# Antibody variants against a cyanobacterial CopG family regulator

The starting design is an antibody Fv that sits across a largely helical face of a CopG family transcriptional regulator from Cyanobacteriota. All structures and binding outcomes here come from computational prediction, and none has been measured.

Target sequence: MNDNQEIKITLSVGEVNQILDALGNLSYRQVYQLIGKIQRQAEDQLQPPANSHSIHPETKTVSE

Starting design: VH: QVQLVQSGAEVKKPGASVKVSCKASGYSLIPAIVHWVRQAPGQGLEWMGRIFTTGTFIKYAPRLQDRVTMTRDTSTSTVYMELSSLRSEDTAVYYCARNEYFEVMAYWGQGTTVTVSS VL: DVVMTQSPLSLPVTLGQPASISCKSSQSLVDSDGNNLLHWFQQRPGQSPRRLIYKASNRSSGVPDRFSGSGSGTDFTLKISRVEAEDVGVYYCMQVLESPFTFGQGTRLEIK

Folding the sequences together gives this model.
């Protein structure tokens, strides 16, 4: 079993927040990277189109 | 960018309490970690604790845990820090600071001056 | 509590010259993934602190490349390759390995 293999899972906002709240029972150093990863992936999918800046998917450092 | 706006300056007497608010620009359905840090005049920085904007994941610095309470407003994602039984050594600028994913305290509020004097 | 010790506490520097700030921790700041949980902040006169370097060596967005962080374990260094007038302020290291999170005493950088 390859622990570094990535998978995609579909969750509601409520389920994501339930996971984040559950991680809050662990120490910061154990969970901070996982919390940040979950937050970023969730927020990237929830950004309203009118309020987001344009970013091309090839790199995050290039401005249009 | 996220901006954090804190409530205004406070003058308090010893033994009173103070409650400072911190509100992020915009609204997010995903919780964020907010820290509270204070700085006495001419001194360095002291971490007071942290909270998720959903009101969970609360941790207080042990030195303050009997006097500090951190809460949130469910409707606005505003977080609060309340410090009770104030003493003159609690005179400081109080900052909120919010993580950006992996970056600890990536955003800082403007600071709230709390003065405790008789 | 993890004690963070900065040196020097006062750092007068000639404009255009390099500056170096040391931060030492009372215990290793390496987490189980090999990350150094040590961060640097800059506080300009009259302003809130701002992010500078995270996880020992990563520059935050918008920070000029004249700033660099290095070190591992217990010994960390912040370097400014060519000090500019806007760099005046107090620099803090902070650890987030163990609660309570703790800062160094601060290093006041001034142009002489």
């Amino acid at each position: 079993m390859n622990d570094n293999q990535e998978i995609k899972i579909t969750l509601s906002v409520g389920e994501v927040n339930q996971i984040l709240d559950a991680l809050g029972n662990l120490s910061y150093r154990q969970v901070y990277q996982l919390i940040g990863k979950i937050q970023r992936q969730a927020e990237d999918q929830l950004q309203p189109p009118a309020n987001s800046h344009s970013i091309h998917p090839e790199t995050k450092t290039v401005s249009e | 960018q996220v901006q954090l706006v804190q409530s205004g300056a406070e003058v308090k007497k010893p033994g009173a309490s103070v409650k400072v608010s911190c509100k992020a620009s915009g609204y997010s359905l995903i919780p964020a970690i907010v820290h509270w840090v204070r700085q006495a005049p001419g001194q360095g920085l002291e971490w007071m604790g942290r909270i998720f904007t959903t009101g969970t994941f609360i941790k207080y610095a042990p030195r303050l845990q009997d006097r500090v309470t951190m809460t949130r407003d469910t409707s606005t994602s505003t977080v609060y820090m309340e410090l009770s039984s104030l003493r003159s050594e609690d005179t400081a600028v109080y900052y909120c600071a919010r993580n950006e994913y992996f970056e600890v305290m990536a955003y800082w509020g403007q600071g709230t001056t709390v003065t405790v004097s008789s | 509590d993890v004690v963070m010790t900065q040196s020097p506490l006062s750092l007068p520097v000639t404009l255009g010259q390099p500056a170096s700030i040391s931060c030492k921790s009372s215990q290793s700041l390496v987490d189980s993934d090999g990350n150094n949980l040590l961060h640097w902040f800059q506080q300009r006169p009259g302003q809130s602190p701002r992010r500078l370097i995270y996880k020992a060596s990563n520059r935050s967005s918008g920070v000029p490349d004249r700033f660099s962080g290095s070190g591992s374990g217990t010994d960390f260094t912040l370097k400014i390759s060519r000090v500019e007038a806007e760099d005046v302020g107090v620099y803090y290291c902070m650890q987030v390995l163990e609660s309570p999170f703790t800062f160094g005493q601060g290093t006041r950088l001034e142009i002489k």

Binder residues are marked HC (heavy chain) or LC (light chain) and numbered sequentially along each chain, not by an antibody scheme. At one end of the site, HC Leu29, Ile30 and Pro31 of CDR-H1 lie against a target surface that includes Val13, Asn17, Gln39 and Leu46. CDR-H2 covers target Leu20, Asp21 and Gly24, while CDR-H3 follows the target helix around Gly36. The light chain meets target Tyr28, Arg29, Tyr32 and Gln33. Each variant is made from, and compared with, the best design so far, called the template.

1. LC Leu97→Asp puts an acid in CDR-L3, where the leucine rests against target Arg29. Predicted binding is essentially unchanged, and the template stays. The aspartate keeps the contact and adds a salt bridge to the arginine, but the cost of taking water away from the charges may cancel their attraction.

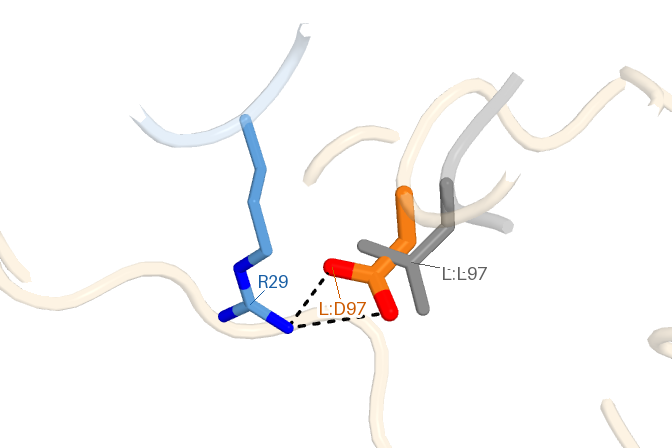
LC Leu97→Asp beside target Arg29, with the old side chain in gray, the new one in orange and the target in blue. Throughout, dashed lines are the polar contacts of just the one model drawn; some don't hold up in repeat predictions, and the text doesn't count them.

2. HC Ala32→Tyr + LC Leu97→Tyr enlarges an alanine that grazes target Gln39 and the leucine next to target Arg29. The variant ranks better and becomes the template. HC Tyr32 still only brushes the glutamine, whereas LC Tyr97 lies against the arginine and gains a backbone hydrogen bond to it. LC Glu98 loses its salt bridge to that arginine. A better fit around target Arg29 is plausible, but neither mutation is tested alone.

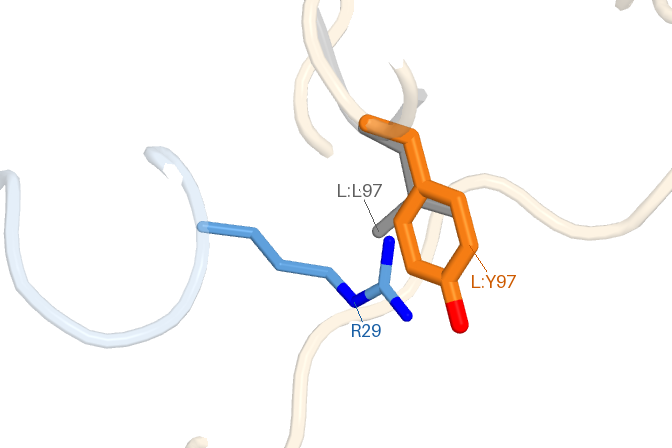
LC Leu97→Tyr next to target Arg29.

3. HC Phe52→Lys + LC Tyr97→Glu places charges where the phenylalanine covers target Leu20, Gly24 and Ile35 and the tyrosine holds target Arg29. This pair scores far below the template and is dropped. The complex cannot be modelled with confidence, so there are no new contacts to read. Burying lysine against a nonpolar patch is the likelier problem, since an acid at LC 97 is tolerated in variant 1, but the effects are not separated.

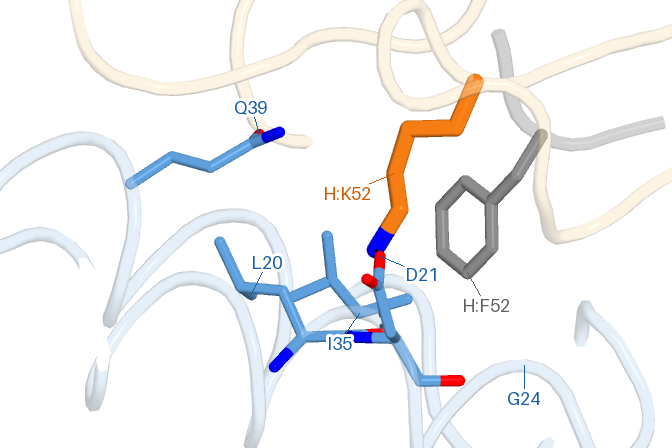
HC Phe52→Lys with target Leu20, Asp21, Gly24, Ile35 and Gln39.

4. LC Asp31→Tyr replaces a CDR-L1 residue that hydrogen-bonds to target Tyr32. The mutation is predicted to be neutral and is not kept. The new ring leans on target Arg29 and Gln30, while LC Asp33 takes up a hydrogen bond to target Tyr32, which may compensate for the one removed.

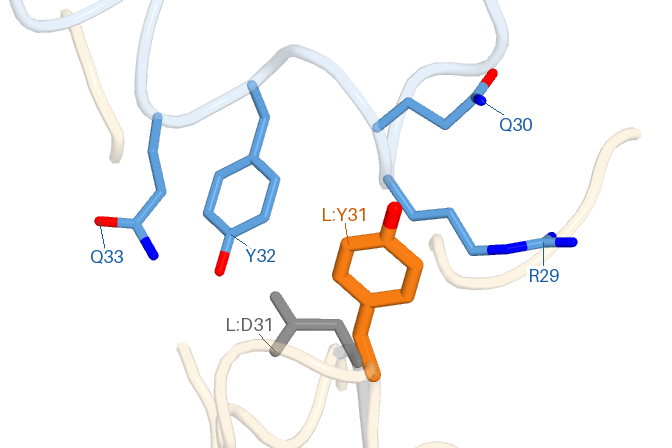
LC Asp31→Tyr among target Arg29, Gln30, Tyr32 and Gln33.

5. HC Phe57→Ser removes a CDR-H2 ring that, in the template, lies over target Gly24 and Asn25. Predicted binding is improved, and the serine is carried forward. It stays close to the glycine and hydrogen-bonds to its backbone and to the asparagine, while HC Lys59 now reaches the backbone of target Leu26. A target helix ends here, and its exposed polar groups probably suit a small hydroxyl better than a phenyl ring.

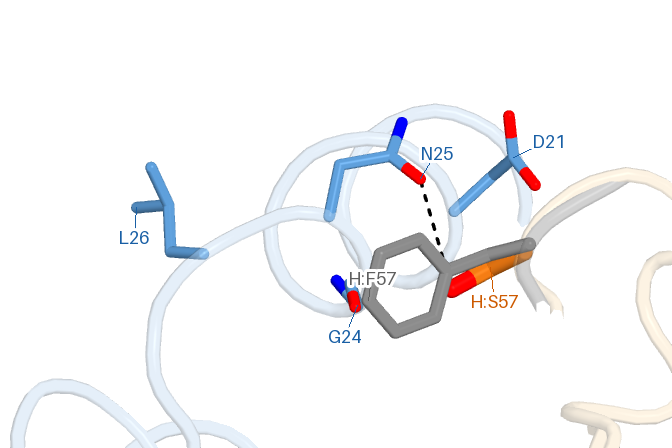
HC Phe57→Ser with target Asp21, Gly24, Asn25 and Leu26.

6. HC Pro31→Ser changes a residue that touches target Asn17 and Leu20 and makes a backbone hydrogen bond to target Gln39. The variant is superior by the score and takes over as template. Serine keeps that bond and adds a backbone bond to target Asn17, plausibly because it has the amide hydrogen that proline lacks. Next door, HC Tyr32 settles against target Gln39 and bonds to target Glu43, although HC Phe52 loses target Ile35 and HC Thr54 loosens from target Asp21.

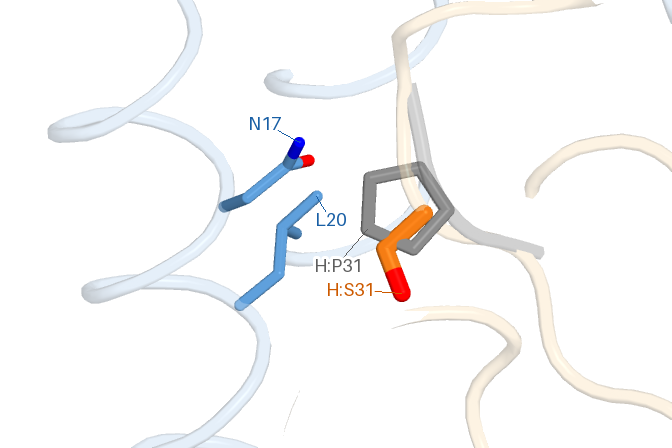
HC Pro31→Ser beside target Asn17 and Leu20.

7. HC Ser31→Thr + HC Glu100→Gln alters the serine bonded to target Asn17 and Gln39, along with a CDR-H3 residue that has no persistent target contact. The result ranks level with the template, which is retained. Threonine preserves the backbone bonds and touches target Leu20, and the glutamine stays unengaged. There seems to be room for an extra methyl group at HC 31, with no evident reward.

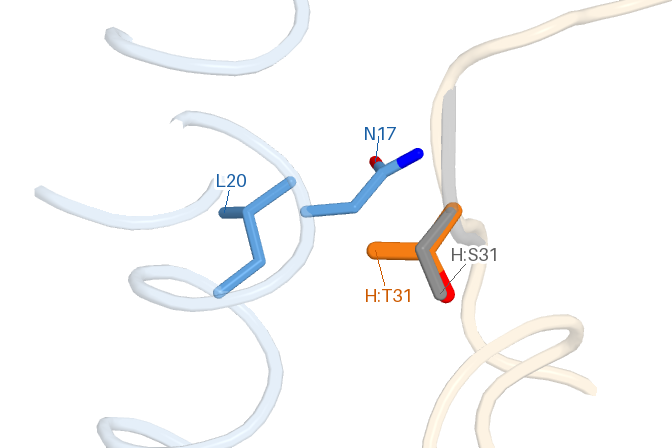
HC Ser31→Thr with target Asn17 and Leu20.

8. LC Asp31→Val + LC Asp33→Gln removes the acids that hydrogen-bond to target Tyr32 and Gln33, respectively. Predicted binding is about the same, so neither mutation is adopted. Valine sits against target Arg29 and Tyr32, while the glutamine finds no lasting partner. The original bonds may be worth little, or the new nonpolar contact may offset their loss.

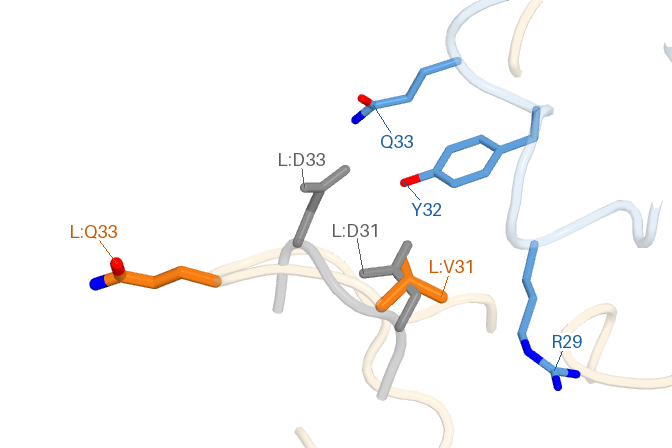
LC Asp31→Val + LC Asp33→Gln near target Arg29, Tyr32 and Gln33.

9. HC Ser31→Phe brings an aromatic ring to the position whose backbone bonds to target Asn17 and Gln39. It ranks worse, and serine stays. The bonds survive and the ring contacts the asparagine, but HC Leu29 loses its packing with target Val13, as does HC Ser57 with target Asp21. The bulk probably disturbs how the heavy chain seats, so a free backbone amide alone appears insufficient.

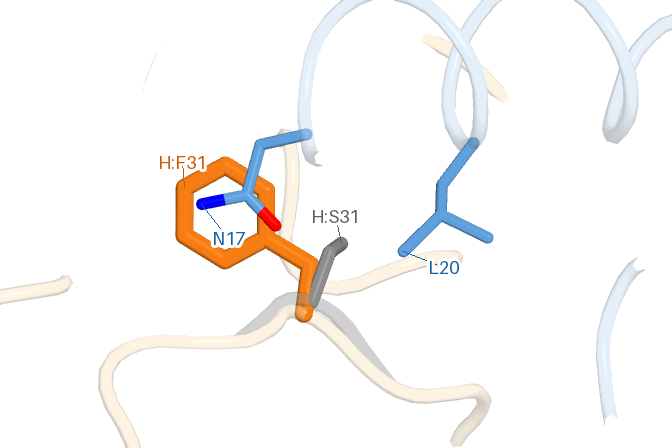
HC Ser31→Phe alongside target Asn17 and Leu20.

10. HC Tyr27→Lys + LC Asp33→Ser changes a tyrosine with no stable hold on the target and the aspartate bonded to target Gln33. The combination is predicted to be neutral and is set aside. Lysine also stays off the target, and serine keeps the hydrogen bond, which suggests that it needs no charge. HC Tyr101 replaces HC Tyr32 in bonding to target Glu43, perhaps an even trade.

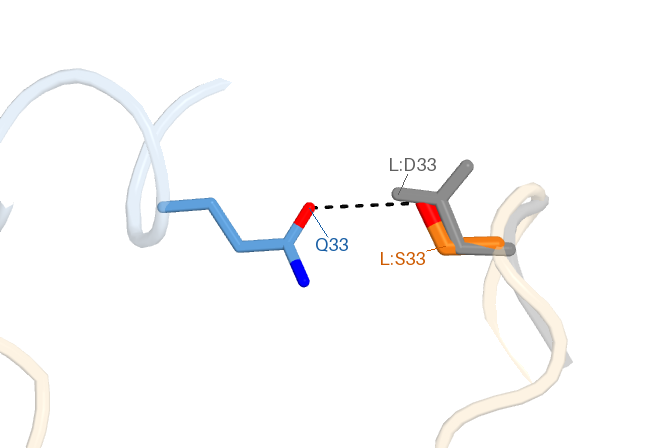
LC Asp33→Ser next to target Gln33.

11. HC Tyr32→Lys exchanges a ring that rests against target Gln39 and Glu43 and hydrogen-bonds to the latter. The variant scores on a par with the template and does not replace it. Lysine forms a salt bridge with the glutamate, and HC Tyr101 also bonds to it. These interactions apparently make up for the lost ring.

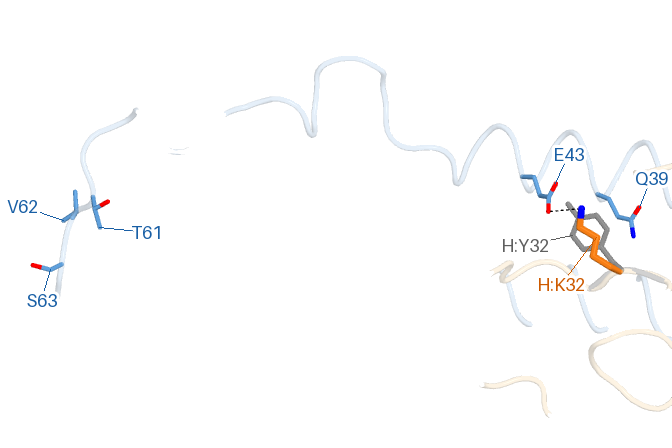
HC Tyr32→Lys with target residues including Gln39 and Glu43.

12. HC Thr54→Gln lengthens a CDR-H2 side chain that only skims target Asn17 and Asp21. The ranking hardly moves, and threonine is retained. Glutamine makes fuller contact with the asparagine, but fixing a flexible side chain in place may cost as much as that contact returns.

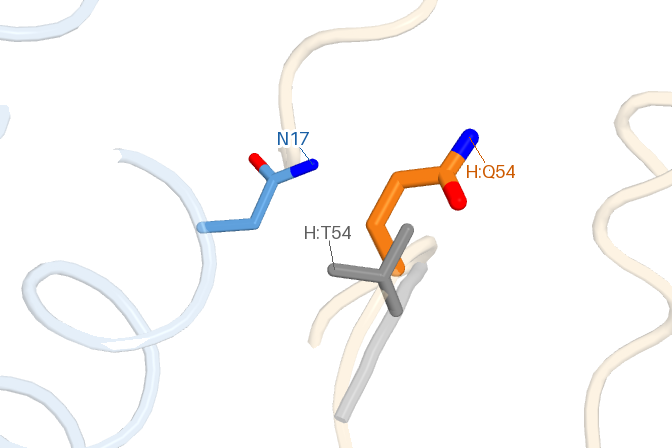
HC Thr54→Gln beside target Asn17.

13. HC Leu29→His replaces a leucine that touches target Val13 and makes a backbone hydrogen bond to target Asn17. Predicted binding is effectively unchanged, as is the template. Histidine keeps the bond and gives up the valine, suggesting that this small hydrophobic contact contributes little.

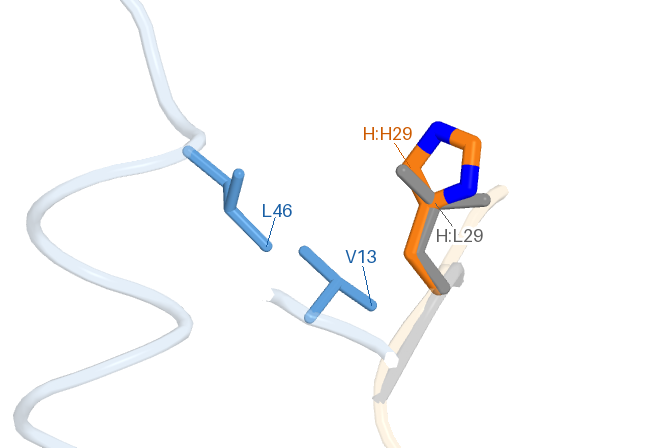
HC Leu29→His near target Val13 and Leu46.

14. LC Leu37→Arg introduces a positive charge where leucine nestles against target Arg29 and Tyr32. The mutation is predicted to be deleterious and is discarded. The new side chain contacts the tyrosine but not the target arginine, and LC Val96 comes away from target Tyr28. Repulsion between the arginines, together with the added length, could explain the poorer fit.

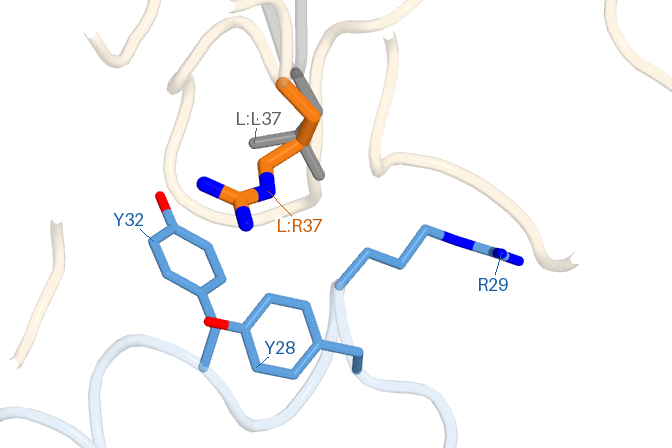
LC Leu37→Arg with target Tyr28, Arg29 and Tyr32.

15. HC Ser31→Pro + HC Tyr101→Gly restores proline where serine bonds to target Asn17 and Gln39, and removes a ring lying along target Gly36, Gln39 and Arg40. Predicted binding is reduced, so the template stands. Proline again touches target Asn17 and Leu20 without the backbone bond to the asparagine, and glycine scarcely reaches the helix. Variant 6 already shows proline to be inferior by the score, so the cost of losing the tyrosine remains uncertain.

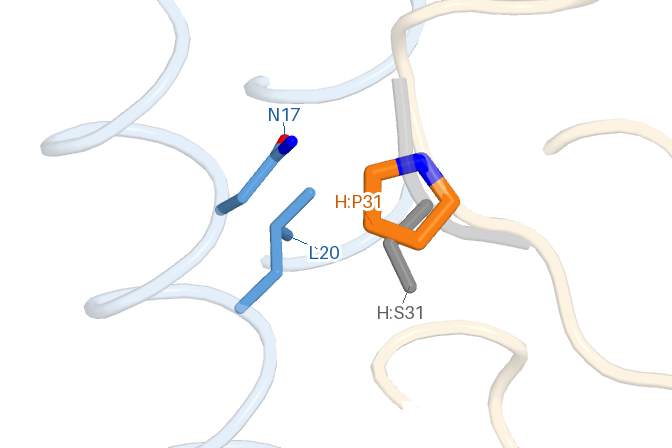
HC Ser31→Pro beside target Asn17 and Leu20.

16. HC Leu29→Thr + HC Tyr32→Ala trims the side chains that meet target Val13 and target Gln39 and Glu43, respectively. The variant ranks about equal to the template and is not carried forward. Threonine retains the backbone bond to target Asn17, and alanine makes only glancing contact with target Gln39. Neighbors seem to fill in, with HC Ile30 reaching the valine and HC Tyr101 the glutamate. This hints that LC Tyr97 matters more in variant 2, though the background differs.

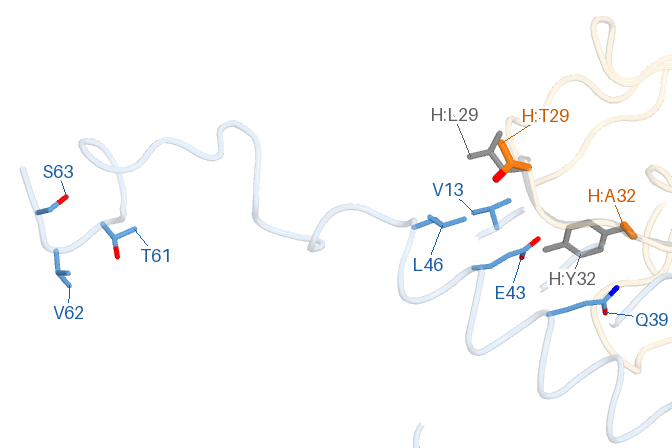
HC Leu29→Thr + HC Tyr32→Ala with target residues including Val13, Gln39, Glu43 and Leu46.

17. HC Phe102→Ser shrinks a CDR-H3 residue that leans on target Tyr32. The predicted effect is neutral, and the template is kept. Serine still contacts the tyrosine, so a full ring appears unnecessary here.

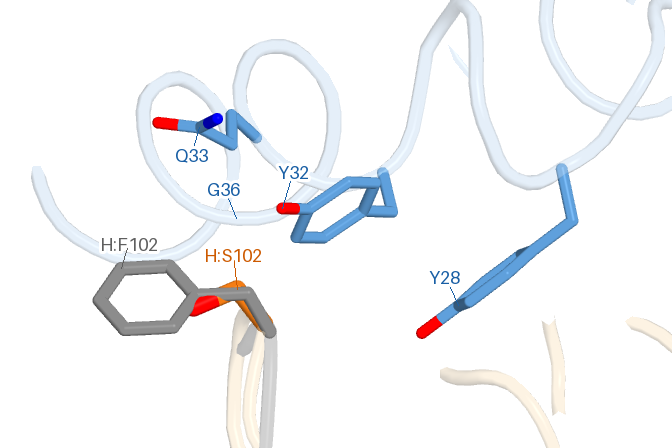
HC Phe102→Ser among target Tyr28, Tyr32, Gln33 and Gly36.

The best design overall is variant 6, which carries HC Pro31→Ser + HC Ala32→Tyr + HC Phe57→Ser + LC Leu97→Tyr. It ranks far better than the starting design, and its interface is predicted with confidence.

Final design: VH: QVQLVQSGAEVKKPGASVKVSCKASGYSLISYIVHWVRQAPGQGLEWMGRIFTTGTSIKYAPRLQDRVTMTRDTSTSTVYMELSSLRSEDTAVYYCARNEYFEVMAYWGQGTTVTVSS VL: DVVMTQSPLSLPVTLGQPASISCKSSQSLVDSDGNNLLHWFQQRPGQSPRRLIYKASNRSSGVPDRFSGSGSGTDFTLKISRVEAEDVGVYYCMQVYESPFTFGQGTRLEIK

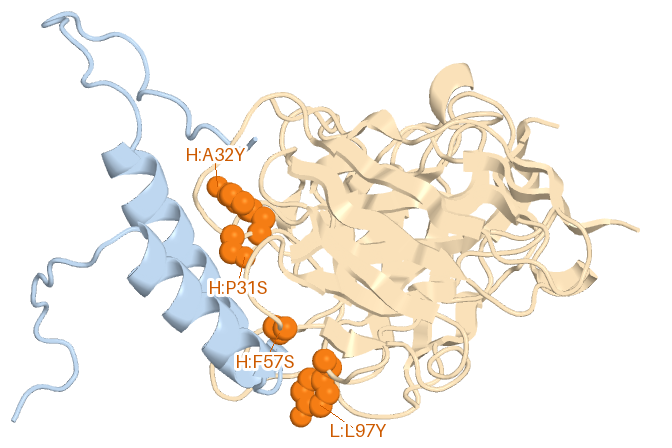
The whole final complex, with the target in pale blue, the binder in pale orange and the side chains that differ from the start as orange spheres.

Against this target, the predictions most clearly favor small polar residues at HC 31 and HC 57. Serine, or apparently threonine, at HC 31 allows backbone bonds to target Asn17 and Gln39 without crowding, and serine at HC 57 suits the helix end at target Gly24. The favored models also keep nonpolar side chains at HC 52, over target Leu20, and at LC 37, against target Arg29 and Tyr32, with LC Tyr97 beside the same arginine. The evidence for HC Phe52 and LC Tyr97 comes from paired mutations. HC Ile30 and Tyr101 line the helix around target Gln39, and HC Val104, LC Val96 and LC Phe101 surround target Tyr28, though none of these is tested alone.

The predictions argue against proline or a bulky ring at HC 31, phenylalanine at HC 57, arginine at LC 37 and probably a charge at HC 52. HC 27, 29, 32, 54, 100 and 102 and LC 31 and 33 tolerate the mutations tried, and new salt bridges to target Arg29 or Glu43 bring no predicted gain on their own.